Nanobody variants against a Streptomyces tail assembly chaperone

A glutamine flanked by leucines marks this site on a tail assembly chaperone from Streptomyces. It places a hydrogen-bonding amide beside a hydrophobic helical surface, with aspartates along one edge and serines and a lysine along the other.

The target sequence, which may be one domain of the protein, is: MATFSLDDIRSAADAKYGSTDIQIDDKTTVVLRNPLRLSKTERDELGSLQDKLDGDDALDQADVLADAIRLVAKDKKIAEKLIEQIDGDLALLAQVFSTYSKGTQAGEA

The starting nanobody is: QLQLVESGGGLVQAGGSMRLSCAASRNIRFLSTGWHRQAPGKQRELVAKIDLEEIDYADSVKGRFTISRDNTKNTVYLQMNSLKVEDTAVYYCAAIGLLTLIEYWGQGTQVTVSS

In silico complex, binder last:
């Protein structure tokens, strides 16, 4: 019979469901939290953003992806610096989330 | 809710070719999309996937299978060439939300490769 402390379970989750860290300059790193570490409210809002991306409506996809960065980022002020550097470049925004998705999938393997 | 419908499966002789299609009910540009297969008595395995423009293949199909997608038709394709009896399986289209990582699966299409 195996018994695990809650601290043991937290350590395992931290190791398995790590963040995606994006260094934007020598001193600044944006930390994007794993979706499984978000609150229920945050996951619900992320689902709404995904629905907007998947819709056929004429939406500004760059704005939706920028909102997703703000939502999952650990520090929203630092996230704004990343969003400003990207300056609406949809290809860069898409690549951020491709990288984010791969990091999350690797943690679940 | 995202719906995925596979088509194009059936019976084919070894050495032959077949193309599978997966029609999505919504925009697939920001979905990780791909194909998995499950042979009788085996675990389901990844065959190929596309994440935005990055493509990944299982070792067993490299050089023989080609995944592609047409974002204007919301459709993912799997071109299967030089088919082997070992490729016999039910093939499933799968999509994963890029932000949410929620998985969506089709009902599957049978591919049977006869010798």
């Amino acid at each position: 019979m195996a018994t695990f402390s809650l601290d043991d379970i937290r350590s395992a989750a931290d190791a398995k469901y790590g963040s995606t860290d994006i260094q934007i300059d020598d001193k600044t790193t944006v930390v994007l939290r794993n979706p499984l570490r978000l609150s229920k409210t945050e996951r619900d809002e992320l689902g709404s953003l995904q629905d907007k991306l998947d819709g056929d409506d004429a939406l500004d996809q760059a704005d939706v992806l920028a909102d997703a960065i703000r939502l999952v980022a650990k520090d929203k002020k630092i996230a704004e610096k990343l969003i400003e550097q990207i300056d609406g470049d949809l290809a860069l925004l898409a690549q951020v989330f491709s990288t984010y998705s791969k990091g999350t999938q690797a943690g679940e393997a | 809710q995202l719906q995925l419908v596979e088509s194009g499966g059936g019976l084919v002789q070894a050495g032959g070719s077949m193309r599978l299609s997966c029609a999505a009910s919504r925009n697939i540009r920001f979905l990780s999309t791909g194909w998995h297969r499950q042979a009788p008595g085996k675990q389901r395995e990844l065959v190929a996937k596309i994440d935005l423009e990055e493509i990944d293949y299982a070792d067993s199909v490299k050089g023989r299978f080609t995944i592609s997608r047409d974002n204007t038709k919301n459709t993912v394709y799997l071109q299967m060439n030089s088919l082997k009896v070992e490729d016999t399986a039910v093939y499933y289209c799968a999509a994963i939300g890029l932000l949410t990582l929620i998985e969506y699966w089709g009902q599957g299409t049978q591919v049977t490769v006869s010798s």

All structures and effects on binding described here are computed predictions, not measurements. Residues are numbered sequentially along each chain, without an antibody numbering scheme.

At the start, Leu99 in the binder's CDR3 lies among target Leu46, Leu49, Leu53, Ala68 and Phe97, and its backbone hydrogen bonds to the glutamine, Gln50. CDR1 meets the acidic edge around target Asp54, while CDR2 reaches target Ala94, Ser98 and Lys102. Each design is compared with the baseline, the best sequence up to that point.

The first design carries I28S, G97A and L98M, and is more likely to bind, by the model. Binder Ile28 had no stable contact, whereas serine hydrogen bonds to target Asp54, a natural partner for a hydroxyl. Binder Met98 keeps the backbone bond to target Gln50 but rests on Leu53 instead of Phe97, and binder position 97 still only grazes the target. The pose shifts and binder Arg26 gains a salt bridge to Asp54, so the credit cannot be divided. All three substitutions enter the baseline.

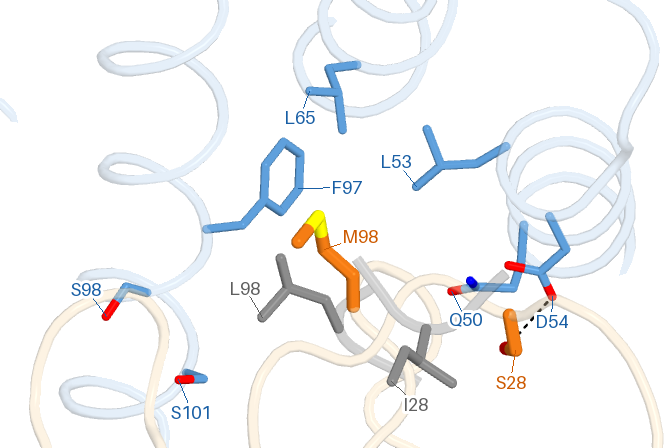
L98M and I28S near target Gln50, Leu53 and Asp54, with old side chains gray, new ones orange and target residues blue. In every panel, a dashed line is a polar contact in that particular model; a bond that most other predictions lack is treated as absent in the text.

Combining A97G, M98F and L101G is expected to reduce affinity sharply. In the baseline, binder Met98 lies against target Leu53 and binder Leu101 against target Ser101. The variant cannot be placed reliably, so there are no new contacts to explain the result, though two added glycines might loosen CDR3. The baseline stays.

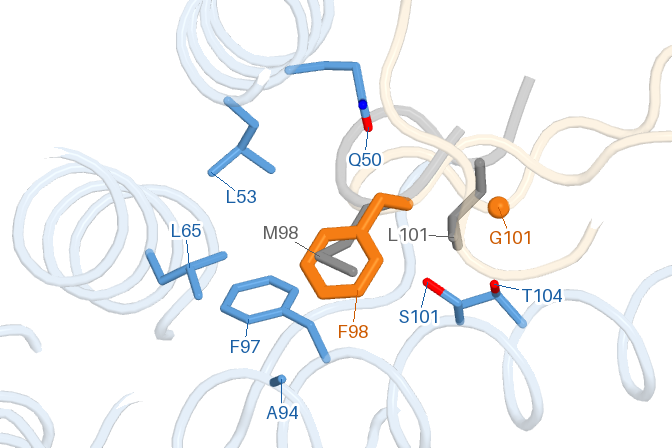
M98F and L101G with target Leu53, Phe97 and Ser101.

With N27Y, L99H and T100A, the nanobody is less likely to bind, by the model. Binder His99 retains the backbone bond to target Gln50 but loses all the leucine's packing, probably because a polar ring suits that hydrophobic patch poorly. Binder Ala100 gives up the threonine's contacts with Gln50. The pose shifts, and binder position 27 trades a hydrogen bond to target Asp56 for one to Asp54. None of these is kept.

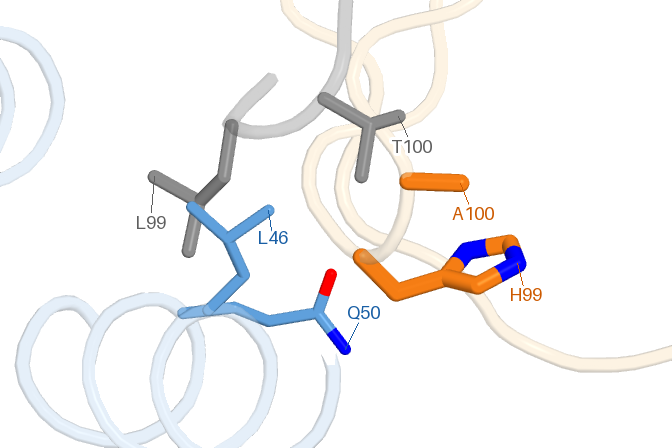
L99H and T100A beside target Leu46 and Gln50, with the old binder superimposed on the new pose.

Next come R26Y, L31Y and L99F, which greatly reduce predicted affinity and are set aside. The original binder residues supply, respectively, a salt bridge to target Asp54, packing on Ser98 and the central hydrophobic contacts. No dependable pose emerges with the three aromatics. Tyrosine lacks the arginine's charge, and phenylalanine may fit badly where leucine sat.

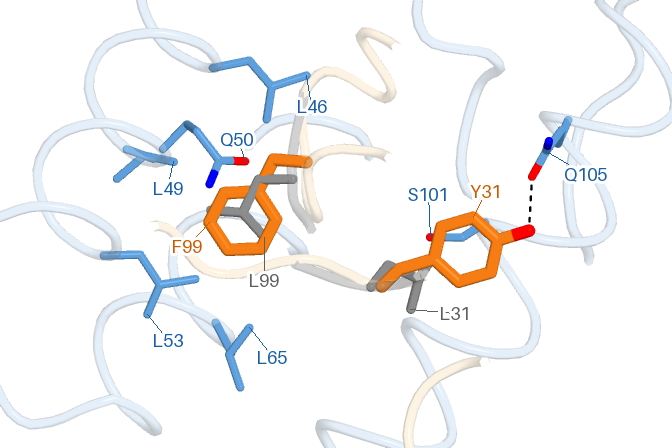
L99F and L31Y with target Leu46, Leu49, Leu53 and Ser101.

The design with I96M, L99K and L101V is far less likely to bind, by the model, and is dropped. Binder Ile96 has no lasting contact to lose, and Leu101 touches only target Ser101. The new arrangement is uncertain, but the likeliest cost is putting a charged lysine where binder Leu99 meets the target's leucines.

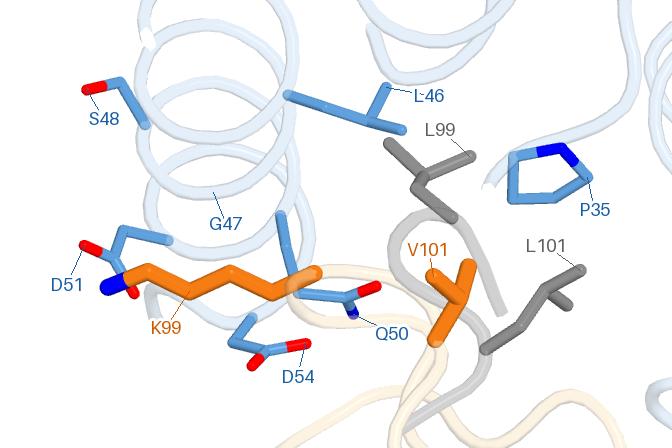
L99K and L101V near target Pro35, Leu46 and Gln50, with the variant superimposed on the earlier pose.

Taking A97G and M98F as a pair, the model expects a large reduction in affinity and again finds no trustworthy pose. Binder Leu101 is intact here, so the earlier drop does not require L101G. Whether the cause is the glycine, the ring replacing methionine against target Leu53, or both together remains open. The baseline is unchanged.

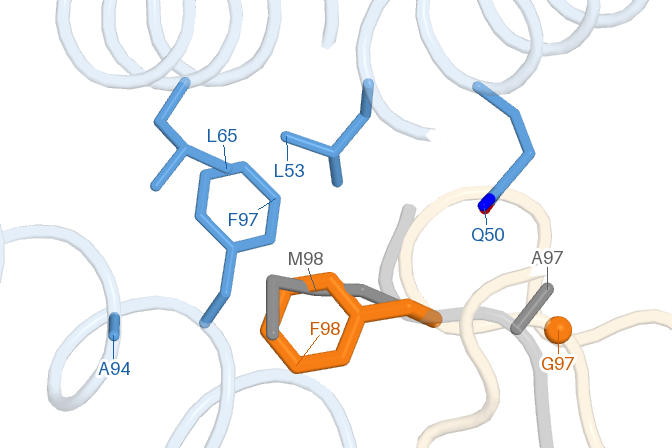
M98F and A97G with target Gln50, Leu53, Leu65 and Phe97.

R29H with L99M makes binding much less likely, by the model, and neither is retained. Binder Arg29 had bonded through its backbone to target Gln50 and Asp54, leaned on Leu53 and hydrogen bonded to Gln61. The variant's contacts cannot be assigned with confidence. Histidine may lack the reach, and methionine, although hydrophobic, may not reproduce the branched shape of leucine.

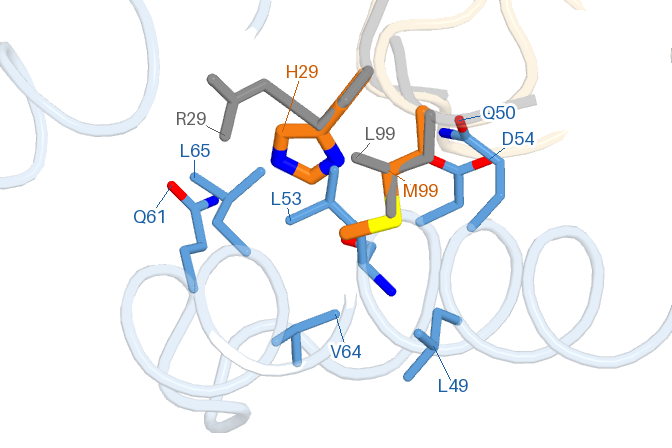
L99M and R29H among target Leu49, Gln50, Leu53 and Gln61.

The substitutions R26K, I96T and M98L are expected to reduce affinity. Binder Lys26 touches target Asp54 without the arginine's salt bridge, and binder Thr96 merely brushes target Gln105. Binder Leu98 exchanges target Leu53 and Gln50 for Phe97 and a backbone bond to Ser101. Binder Arg29 also loses both backbone bonds, and a new salt bridge from binder Asp51 to target Lys102 apparently does not compensate. The baseline holds.

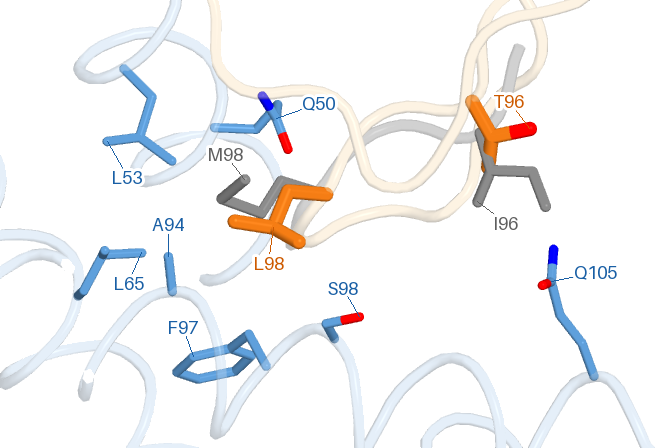
M98L and I96T with target Gln50, Leu53, Phe97 and Gln105.

For N27R, L52H and M98Y, predicted affinity is essentially unchanged. Binder Arg27 replaces a hydrogen bond to target Asp56 with a salt bridge to Asp57. In CDR2, His52 leaves target Ala94, stays on Ser98 and adds Lys102 and a hydrogen bond to Ser101. Binder Tyr98 keeps its backbone bond and covers target Leu53, Leu65 and Phe97, so a ring can fit here. The added contacts bring no net advantage, and the baseline remains.

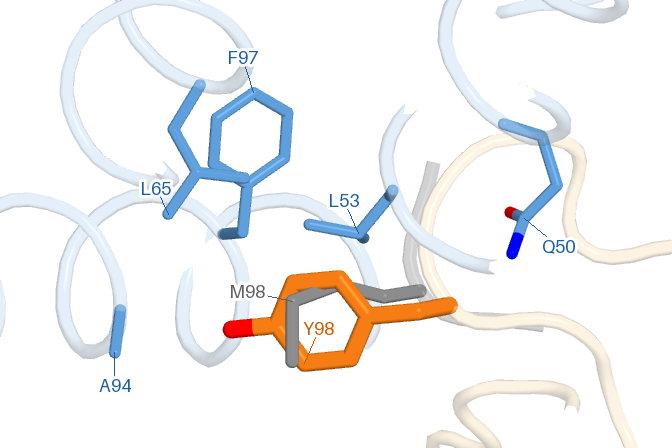
M98Y beside target Leu53, Leu65 and Phe97.

Introducing R29S, A97P and M98L lowers the modelled likelihood of binding. Binder Ser29 preserves the backbone bonds and the contact with target Leu53 but no longer reaches Gln61. Binder Pro97 settles against target Gln50, while Leu98 loses its backbone bond and only skims the hydrophobic surface. The salt bridge from binder Arg26 disappears too. Proline may constrain the loop unhelpfully, or methionine may simply reach better than leucine. The set is not carried forward.

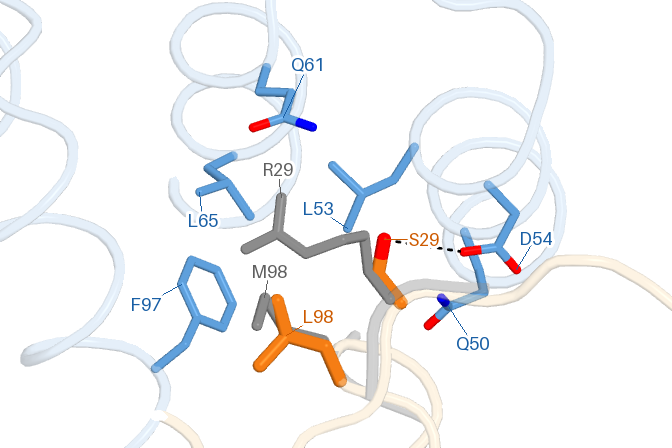
R29S and M98L with target Gln50, Leu53, Asp54 and Gln61.

Two CDR1 substitutions, N27F and R29L, are expected to enhance affinity. Binder Phe27 lies against target Gln61 instead of bonding to Asp56, and binder Leu29 keeps only the packing on target Leu53, a good chemical match. Across the interface, binder Glu53 gains a hydrogen bond to target Gln95 and a salt bridge to Lys102. The benefit may therefore be partly indirect, since CDR1 itself loses hydrogen bonds. This becomes the baseline.

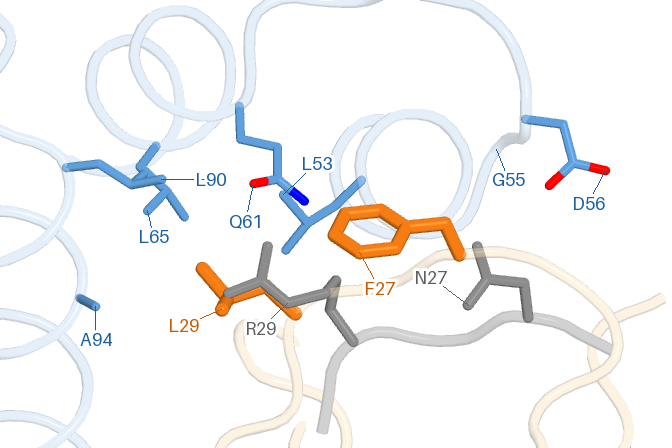
R29L and N27F near target Leu53, Asp56, Gln61 and Leu90.

On that background, R26Y, F27Y and D51Y leave the nanobody far less likely to bind, by the model. Binder Tyr26 rests on target Asp54 but forfeits the salt bridge arginine now makes to Asp56, and binder Tyr27 slips off target Gln61. Binder Tyr51, replacing an aspartate that hardly touched the target, hydrogen bonds to target Ser98 and Ser101 and presses on Lys102. Meanwhile binder Glu53 loses its links to target Gln95 and Lys102. The lost charge pairs plausibly outweigh the gains, and the design is dropped.

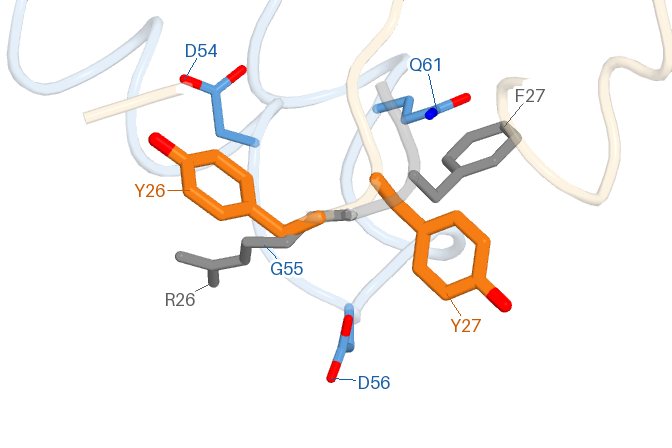
F27Y and R26Y with target Asp54, Gly55, Asp56 and Gln61.

The combination F27N, A97G and L101G enhances predicted affinity. Binder Asn27 now makes backbone hydrogen bonds with target Asp57 and Gln61. The two glycines surrender packing on target Gln50 and Ser101, but binder Met98 moves from target Leu53 to Leu65, and binder Leu52 and Glu53 both engage target Ser98. Added flexibility may let the loops settle. Both glycines appeared earlier alongside M98F, so their effect should be read in context. All three substitutions join the baseline.

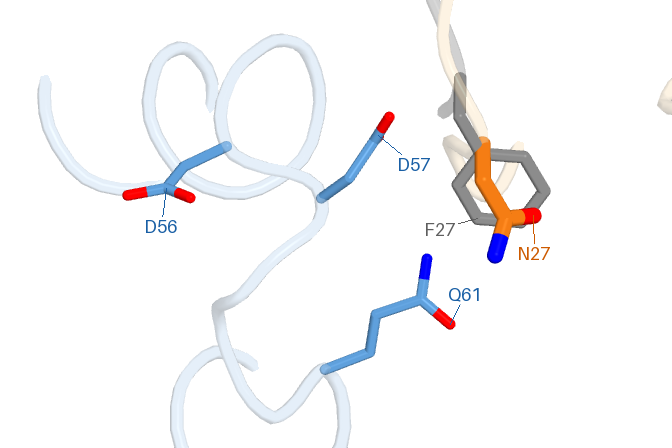
F27N beside target Asp56, Asp57 and Gln61.

Pairing D51E with Y104V is expected to reduce affinity markedly. In this baseline binder Asp51 forms a salt bridge with target Lys102, which the longer glutamate scarcely touches despite having the same charge. At the end of CDR3, Tyr104 both lies against and hydrogen bonds to target Asp54, and valine does neither. Either loss could matter, and both substitutions are left out.

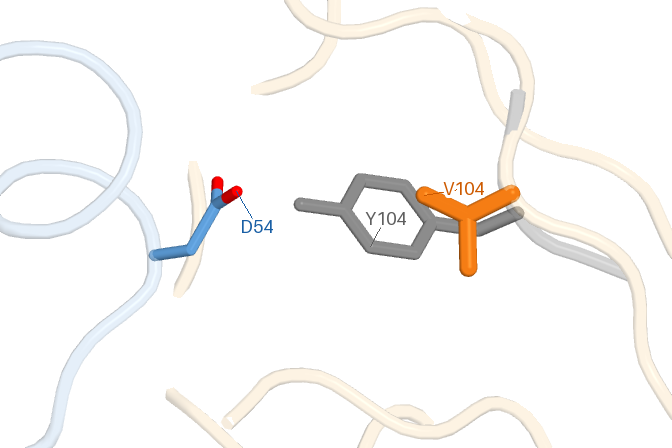
Y104V with target Asp54.

The model rates N27I, S28N and L29P together as less likely to bind. Binder Asn28 still hydrogen bonds to target Asp54, but Ile27 loses the bonds to target Asp57 and Gln61, and Pro29 abandons the leucine's contacts with target Leu53, Gln61 and Leu90. Proline probably reshapes CDR1. In the shifted pose binder Phe30 moves onto target Leu53 and Leu65, and binder Asp51 loses its salt bridge. The baseline stands.

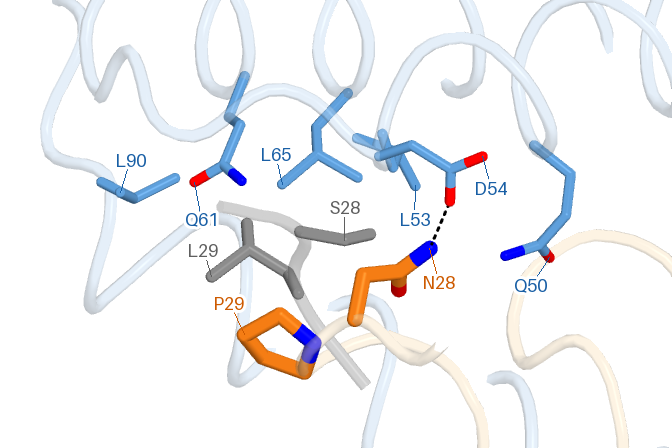
S28N and L29P among target Leu53, Asp54, Gln61 and Leu90.

With L29N, D51Q and E53S, expected affinity falls steeply, and the design is not kept. No reliable pose is available, but the chemistry suggests two costs. A polar amide replaces the leucine facing target Leu53 and Leu90, and CDR2 loses both carboxylates that paired with target Lys102.

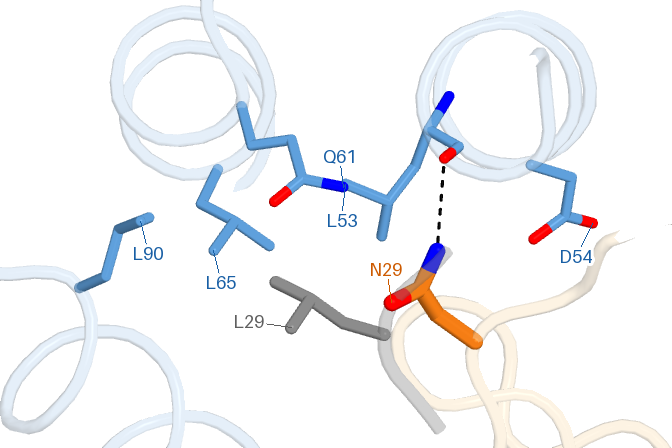
L29N with target Leu53, Gln61, Leu65 and Leu90.

The best design overall is the baseline produced by F27N, A97G and L101G. It differs from the start by I28S, R29L, L98M and L101G, has a confidently predicted interface and is far more likely to bind, by the model.

Its sequence is: QLQLVESGGGLVQAGGSMRLSCAASRNSLFLSTGWHRQAPGKQRELVAKIDLEEIDYADSVKGRFTISRDNTKNTVYLQMNSLKVEDTAVYYCAAIGMLTGIEYWGQGTQVTVSS

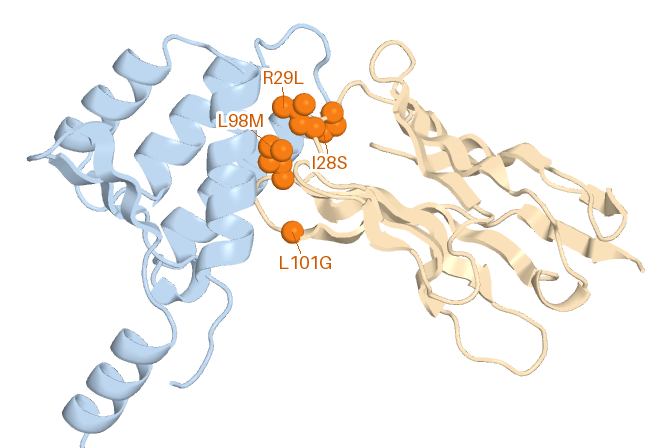
The whole final complex, with the target pale blue, the binder pale orange and the side chains that differ from the start as orange spheres.

Because the substitutions come in groups, preferences at single positions are inferences. The predictions most consistently favor leucine at binder position 99, set among the target's leucines and Phe97, with the backbone of binder residues 98 to 100 bonded to target Gln50. Every design with histidine, phenylalanine, lysine or methionine there fares worse. Beside it they favor methionine at binder position 98, with tyrosine tolerated in one combination, and leucine at 29 against target Leu53 and Leu90.

Around that core, the predictions favor polar partners: binder Ser28 and Tyr104 for target Asp54, binder Asn27 near target Asp57 and Gln61, binder Arg26 at the acidic edge, and binder Asp51 and Glu53 for target Lys102. They argue against combinations that put phenylalanine at binder position 98, tyrosine at 26, or proline or asparagine at 29, and against disturbing the acidic pair in CDR2.